Biochemist: The target is a LuxR-type helix-turn-helix domain protein from the Terrabacteria group, and the binder is an 88-residue minibinder.

Target sequence: MGRSLSQREIEILRHVALGETSKEIAIALGIGERTVNWHIGKAFHKLGAGSRAEAVALAMEQGIVRRPHDSRTEP

Starting binder: PETEEERLDRALELLDGLDNNPTLNEALDAIDAVMRVVFFTPGFFDRRRIRRAYDRVVELFERFRDEFSPEEREAITDLIADLKEQIQ

Folding the sequences together gives this model.
């Protein structure tokens, strides 16, 4: 039923797809690491994912996030 | 290897260990254990265990409602709703 992701959940999934840890995301967003994990869990649940890797794959298939490639390249 | 039901049992043990005077952090740790099992495990859990987790999480939510951050309240509310759906 609640299959749509919130904007916060989408934002966090983008960080997850880039390979950031929950601690790194927490620092970047200025919220608690536990709360980041809860948003991740809610996002995974809404996607129907049973793992982090599956969640990223599903989000990419749905066009929510991009494939992580050469993110070390600066402008 | 630990089954999903065993992980839920451990989360319930953590919840039950809070009976008298939990701190906010102890309540959040126990709720986090439930979150990690329920949101990261596809499929159904035993209905009695889910009902027990639901009752305990609701109790903690009401007890600490004003101490949780807005984001924590939102996430815990979502957990409570999900647990309720699994009971039905």
């Amino acid at each position: 039923m609640g299959r749509s992701l919130s904007q916060r959940e989408i934002e966090i999934l983008r960080h997850v797809a880039l390979g950031e840890t929950s601690k790194e995301i927490a620092i970047a967003l200025g919220i608690g690491e536990r709360t980041v994990n809860w948003h991740i869990g809610k996002a995974f649940h809404k996607l129907g994912a049973g793992s982090r890797a599956e969640a990223v794959a599903l989000a990419m298939e749905q066009g929510i996030v991009r494939r992580p490639h050469d993110s070390r390249t600066e402008p | 290897p630990e089954t999903e039901e065993e992980r839920l049992d451990r989360a319930l043990e953590l919840l039950d260990g809070l009976d008298n005077n939990p701190t906010l952090n102890e309540a959040l740790d126990a709720i986090d254990a439930v979150m990690r099992v329920v949101f990261f495990t596809p499929g159904f859990f035993d209905r009695r265990r889910i009902r027990r987790a639901y009752d305990r999480v609701v109790e903690l939510f009401e007890r600490f409602r004003d101490e949780f951050s807005p984001e924590e309240r939102e996430a815990i509310t979502d957990l409570i709703a999900d647990l309720k759906e699994q009971i039905q």

Where is the site?

Structural biologist: Mostly along the target helix that runs through R34, W38, K42 and H45, with R8 and E9 on a neighbouring helix. Binder helices 2 and 4 lie against it. The structures and outcomes are all computational predictions, with nothing measured in an experiment.

Biochemist: Each trial changes the best binder so far, which I'll call the reference. The first is M35K with F39Y. In helix 2, M35 rests on target W38, and F39 on target G41, K42 and H45. Harmful or helpful?

Structural biologist: Harmful, the model suggests. It finds no reliable placement for the binder. A lysine may be a poor substitute for greasy methionine against a tryptophan ring, but the two changes aren't separated here.

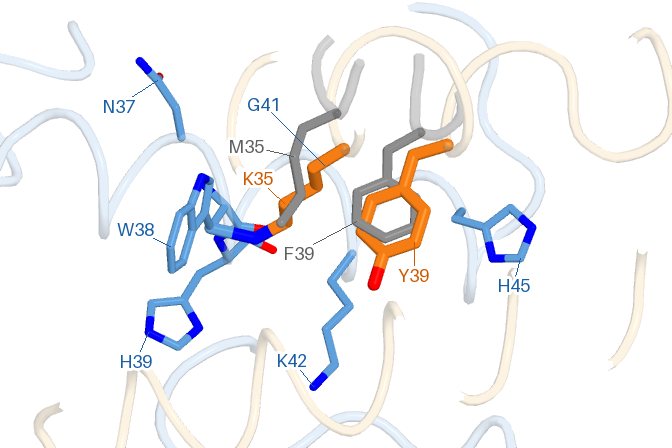
F39Y and M35K near target W38, G41, K42 and H45, with old side chains gray, new ones orange and target residues blue. Only one of the repeated predictions is pictured each time, with dashes for its possible hydrogen bonds; some don't hold up in repeat predictions, and the text doesn't count them.

Biochemist: Next, A75R and D78T in helix 4. A75 touches target W38, while D78 forms a salt bridge with target K42 and sits near the like charge of target E9. Does the pair weaken the hold?

Structural biologist: Yes, the predicted hold is reduced, and the docking becomes uncertain. Removing an acid and adding a long cation near target K42 could be unfavorable, though either change might be responsible.

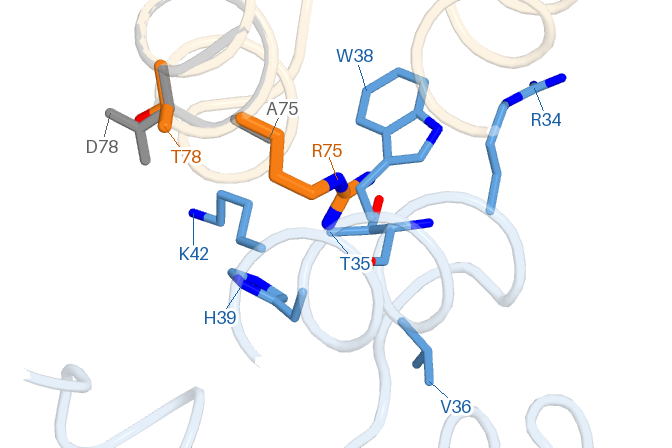
D78T and A75R overlaid on the reference pose, near target W38, H39 and K42.

Biochemist: F40, in the loop after helix 2, lies against target G41 and F44. Would the binder bind better or worse after F40G?

Structural biologist: Neither; binding is expected to be similar. Glycine makes no lasting contact, and binder D82 also loses its hydrogen bond and packing with target H45. I infer that this ring contributes little.

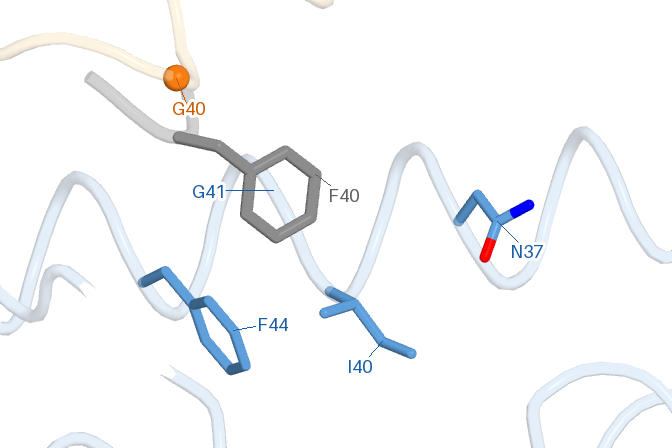
F40G beside target G41 and F44.

Biochemist: Now F40E replaces that same ring, together with E72P in helix 4, where E72 leans on target W38. Verdict?

Structural biologist: Detrimental, by prediction, with no trustworthy pose. Proline lacks a backbone amide hydrogen and could distort the helix. Since glycine is tolerated at 40, losing the ring is an unlikely cause, but putting a charge there might matter.

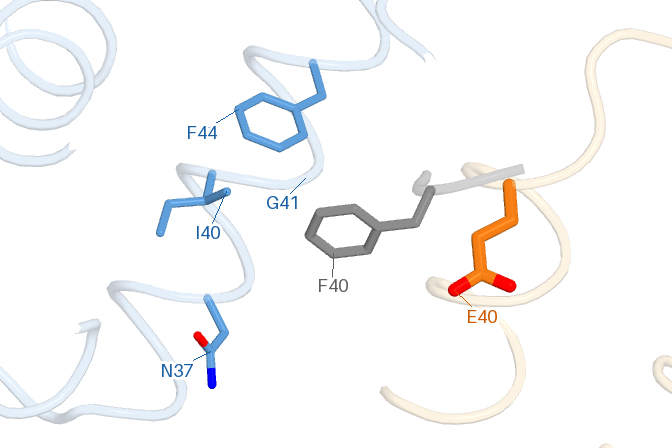
F40E beside target G41 and F44.

Biochemist: F39Y returns, this time with D78Q. F39 covers target G41, K42 and H45, and D78 pairs with target K42. Does affinity improve?

Structural biologist: No, predicted affinity is steady. Y39 keeps the same partners. Q78 still touches K42, giving up both the salt bridge and the repulsion from target E9, which may offset each other. Binder D82 lets go of H45. With tyrosine accommodated here, M35K becomes the likelier problem in the first trial.

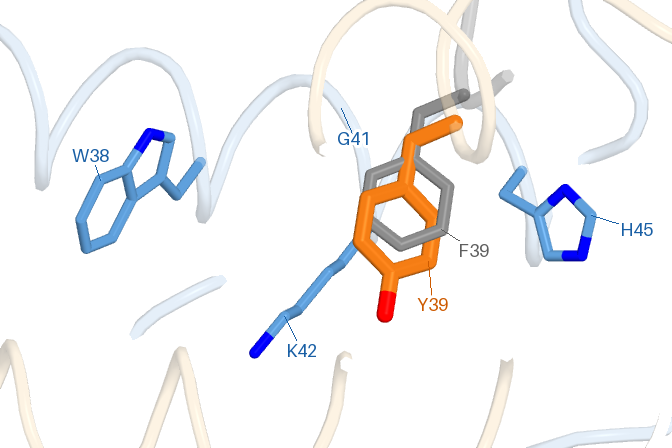
F39Y against target G41, K42 and H45.

Biochemist: Take F40G again, removing the ring from target G41 and F44, and add E59A in helix 3, where E59 has no regular target contact. Which direction does affinity move?

Structural biologist: Nowhere; the prediction stays put. Neither new residue engages the target, and binder D82 again loses target H45. This resembles F40G alone, so E59 seems to matter little.

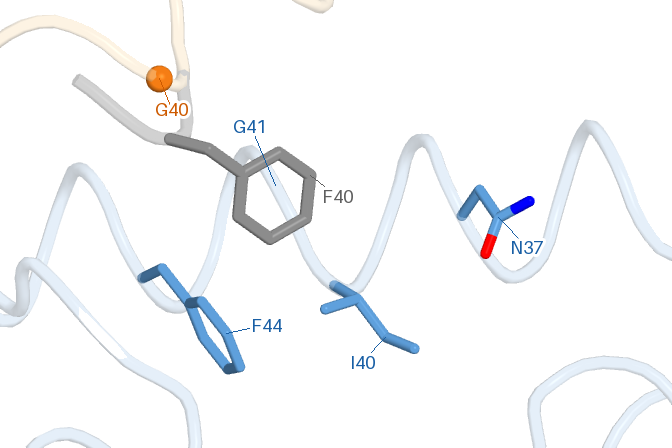
F40G near target N37, G41 and F44.

Biochemist: A75L and D78L put leucines in place of the alanine on target W38 and the aspartate on target K42. Harmful or helpful?

Structural biologist: Neither, as modelled. L75 reaches target W38 and H39, and L78 lies along K42 without a salt bridge. Meanwhile binder L28 loses target W38, binder F39 loses H45, and binder F40 loses F44. Gains and losses may cancel. Position 75 evidently has room for more than a methyl group.

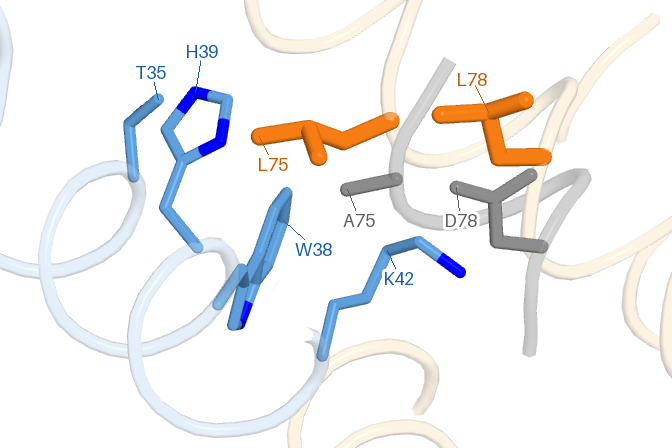
A75L and D78L near target W38, H39 and K42.

Biochemist: A75S alone adds a hydroxyl to that methyl beside target W38. Does it loosen the binder's grip?

Structural biologist: No, the computed grip becomes firmer, and this design becomes the reference. S75 stays on W38 and adds a hydrogen bond to target K42. That bond is the likely benefit, even though binder L28 slips off W38 and binder D82 off H45.

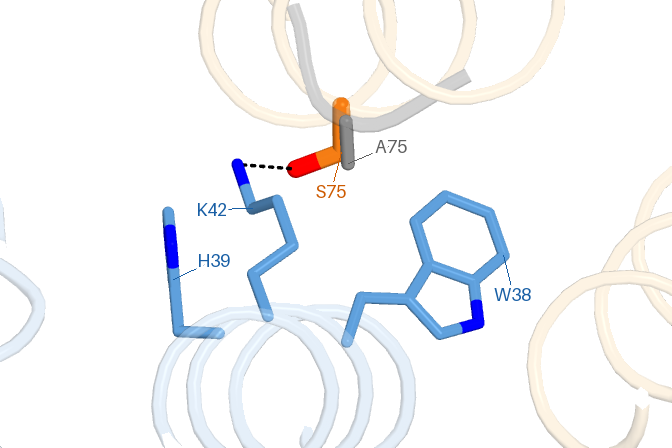
A75S among target W38, H39 and K42.

Biochemist: In helix 2, D32 touches target R34 and W38 and hydrogen bonds to the tryptophan. Better or worse after D32E?

Structural biologist: Worse, according to the model, which can no longer place the binder with confidence. The charge is unchanged, so length probably matters: one extra methylene may carry the carboxylate past its hydrogen-bonding position.

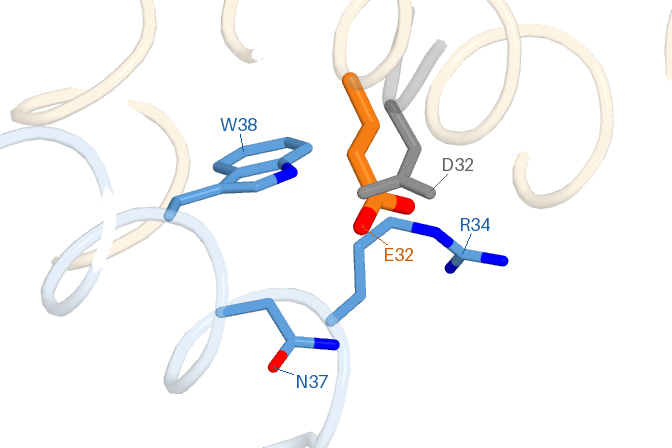
D32E near target R34, N37 and W38.

Biochemist: Next are E71K and S75E in helix 4. E71 forms a salt bridge with target R8, hydrogen bonds to target H39, and touches target I31 and T35. S75 has its contacts with target W38 and K42. Verdict?

Structural biologist: Strongly detrimental in the prediction, and no convincing complex emerges. Lysine would face R8 with a like charge, while glutamate would replace the serine's hydroxyl with a larger, charged group beside W38. Either or both could be costly.

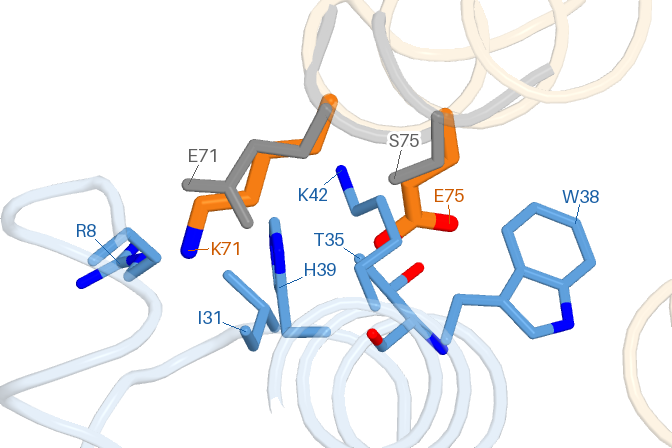
E71K and S75E overlaid on the reference pose, near target R8, W38, H39 and K42.

Biochemist: L28A shortens a helix 2 leucine now resting on target R34, and E71R replaces the acid paired with target R8. Does that improve affinity?

Structural biologist: No, predicted affinity drops sharply, and the binding mode is unresolved. Both trials with a cation at 71 fare very poorly, consistent with repulsion from R8, although each includes another change.

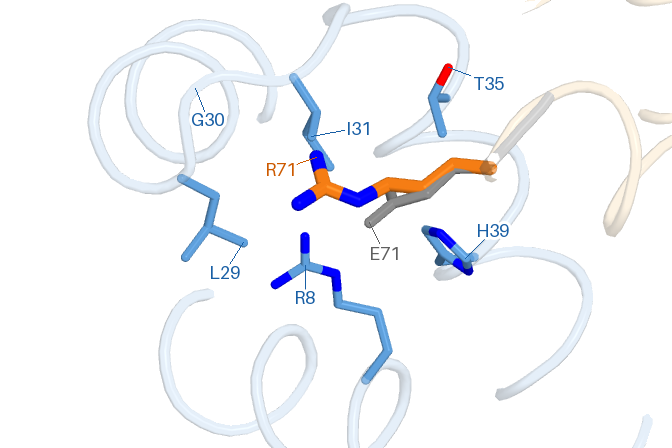
E71R overlaid on the reference pose, near target R8, I31, T35 and H39.

Biochemist: E71D shortens the acid that meets target R8, I31, T35 and H39. Which way does affinity go?

Structural biologist: Upward, in the model, making this the reference, with A75S retained. D71 keeps the R8 salt bridge, the H39 hydrogen bond and the T35 contact, but not I31. Binder S75 now also packs against target K42, and binder D82 regains its hydrogen bond to H45. Perhaps the shorter acid lets helix 4 settle more snugly.

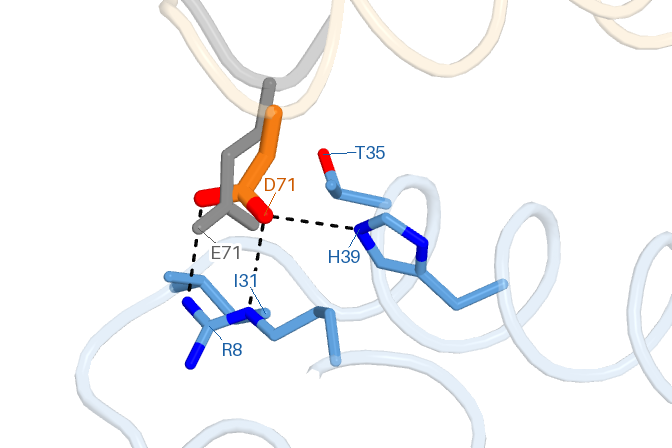
E71D with target R8, I31, T35 and H39.

Biochemist: Binder V38, in helix 2, only grazes target H45. Is V38K harmful or helpful?

Structural biologist: Very harmful, the prediction says, leaving no dependable pose. Such a marginal contact doesn't explain that. The valine may support the binder's own packing, where a charge would be unwelcome.

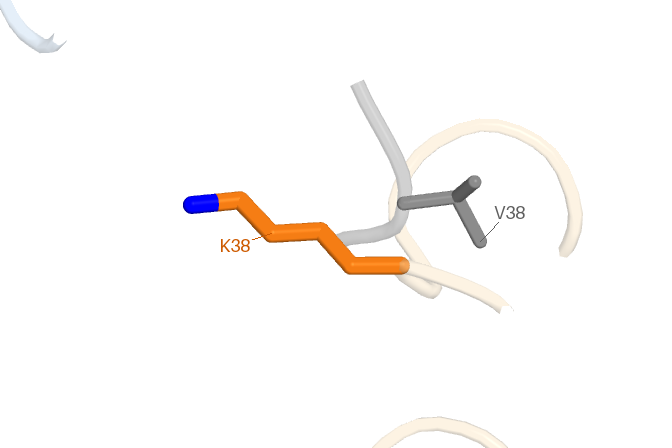
V38K in the binder, with no target residue close enough to be drawn.

Biochemist: M35Y and E72Y put an aromatic ring on each of helices 2 and 4, replacing two residues that touch target W38. Is the hold reduced?

Structural biologist: Yes, the modelled hold is much reduced, with no clear docking arrangement. Two bulky rings may overcrowd the space around W38, though I can't apportion the effect between them.

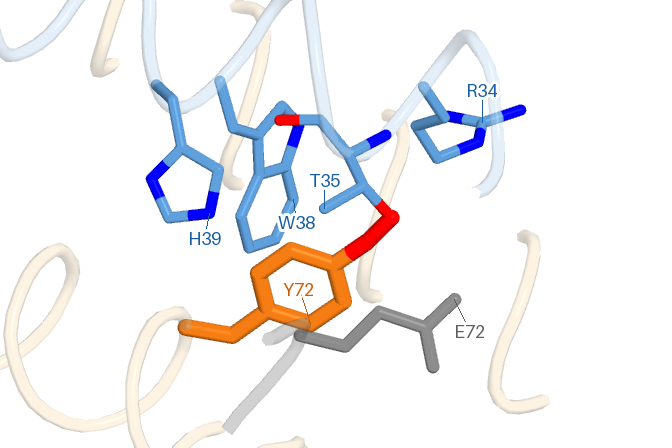
E72Y near target R34, T35, W38 and H39.

Biochemist: Now P42Q and D82Y. Binder P42 is a loop residue with no stable target contact in the reference. D82, in helix 4, touches and hydrogen bonds to target H45. Better or worse?

Structural biologist: Better, by prediction, so both join the reference. Y82 keeps both kinds of contact with H45, and Q42 brushes target F44, H45, G48 and A49. Tyrosine could offer the histidine a broader surface, and glutamine could free up the loop, but their contributions aren't separable.

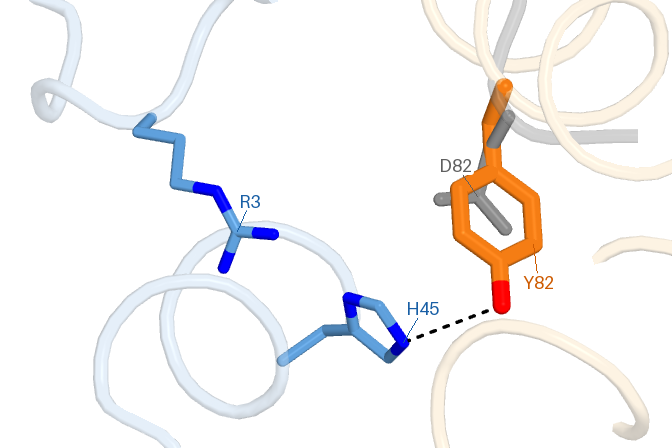
D82Y near target R3 and H45.

Biochemist: P1S is at the binder's N-terminus and I50V is in helix 3. Neither original residue has a persistent target contact. Verdict?

Structural biologist: Beneficial, as computed, and both are carried forward. Neither new residue engages the target either, so the contacts offer no explanation.

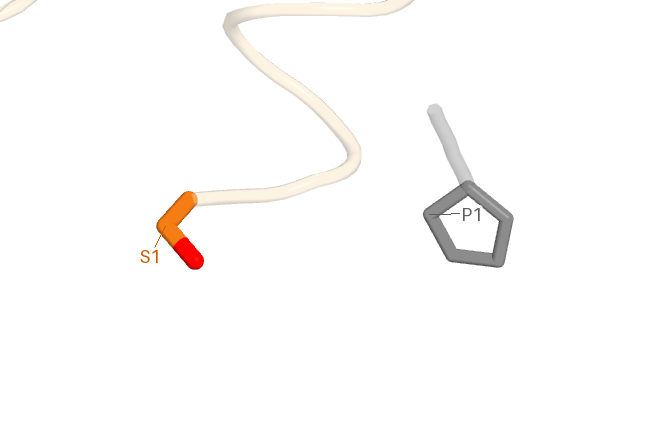
P1S with the two binders superimposed and no target residue close enough to be drawn.

Biochemist: Which design is best overall?

Structural biologist: That one, carrying P1S, P42Q, I50V, E71D, A75S and D82Y. It is predicted to bind far better than the starting design, with a confidently modelled interface.

Final binder: SETEEERLDRALELLDGLDNNPTLNEALDAIDAVMRVVFFTQGFFDRRRVRRAYDRVVELFERFRDEFSPDERESITDLIAYLKEQIQ

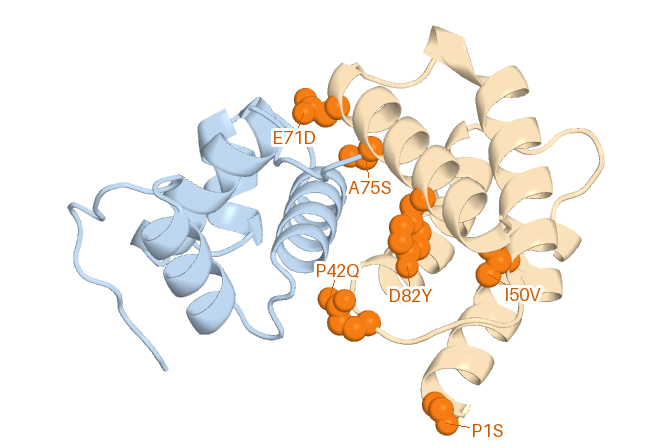
The whole final complex, with the target pale blue, the binder pale orange and side chains that differ from the start as orange spheres.

Biochemist: So what does this target want from a binder?

Structural biologist: The predictions favor a close fit around target W38, supplied by binder L28, I31, D32, M35, E72, S75 and I76. They prefer aspartate to glutamate at binder 32, where it hydrogen bonds to that ring, and at binder 71, where it meets target R8 and H39. At 75 they favor a small hydroxyl that can reach target K42.

Binder acids also pair with the target's other cations, D29 with R34, and E74 and D78 with K42, although the charge at 78 looks dispensable. Binder F39 covers target G41, K42 and H45, and tyrosine seems acceptable there. Y82 packs on H45, without its hydrogen bond in the final model, while the ring at binder 40 appears optional.

The clearest things to avoid are a longer acid at binder 32 and lysine at binder 38. Paired changes also argue, less certainly, against cations at 35, 71 or 75, glutamate at 40 or 75, proline at 72, and bulky rings at 35 and 72 together.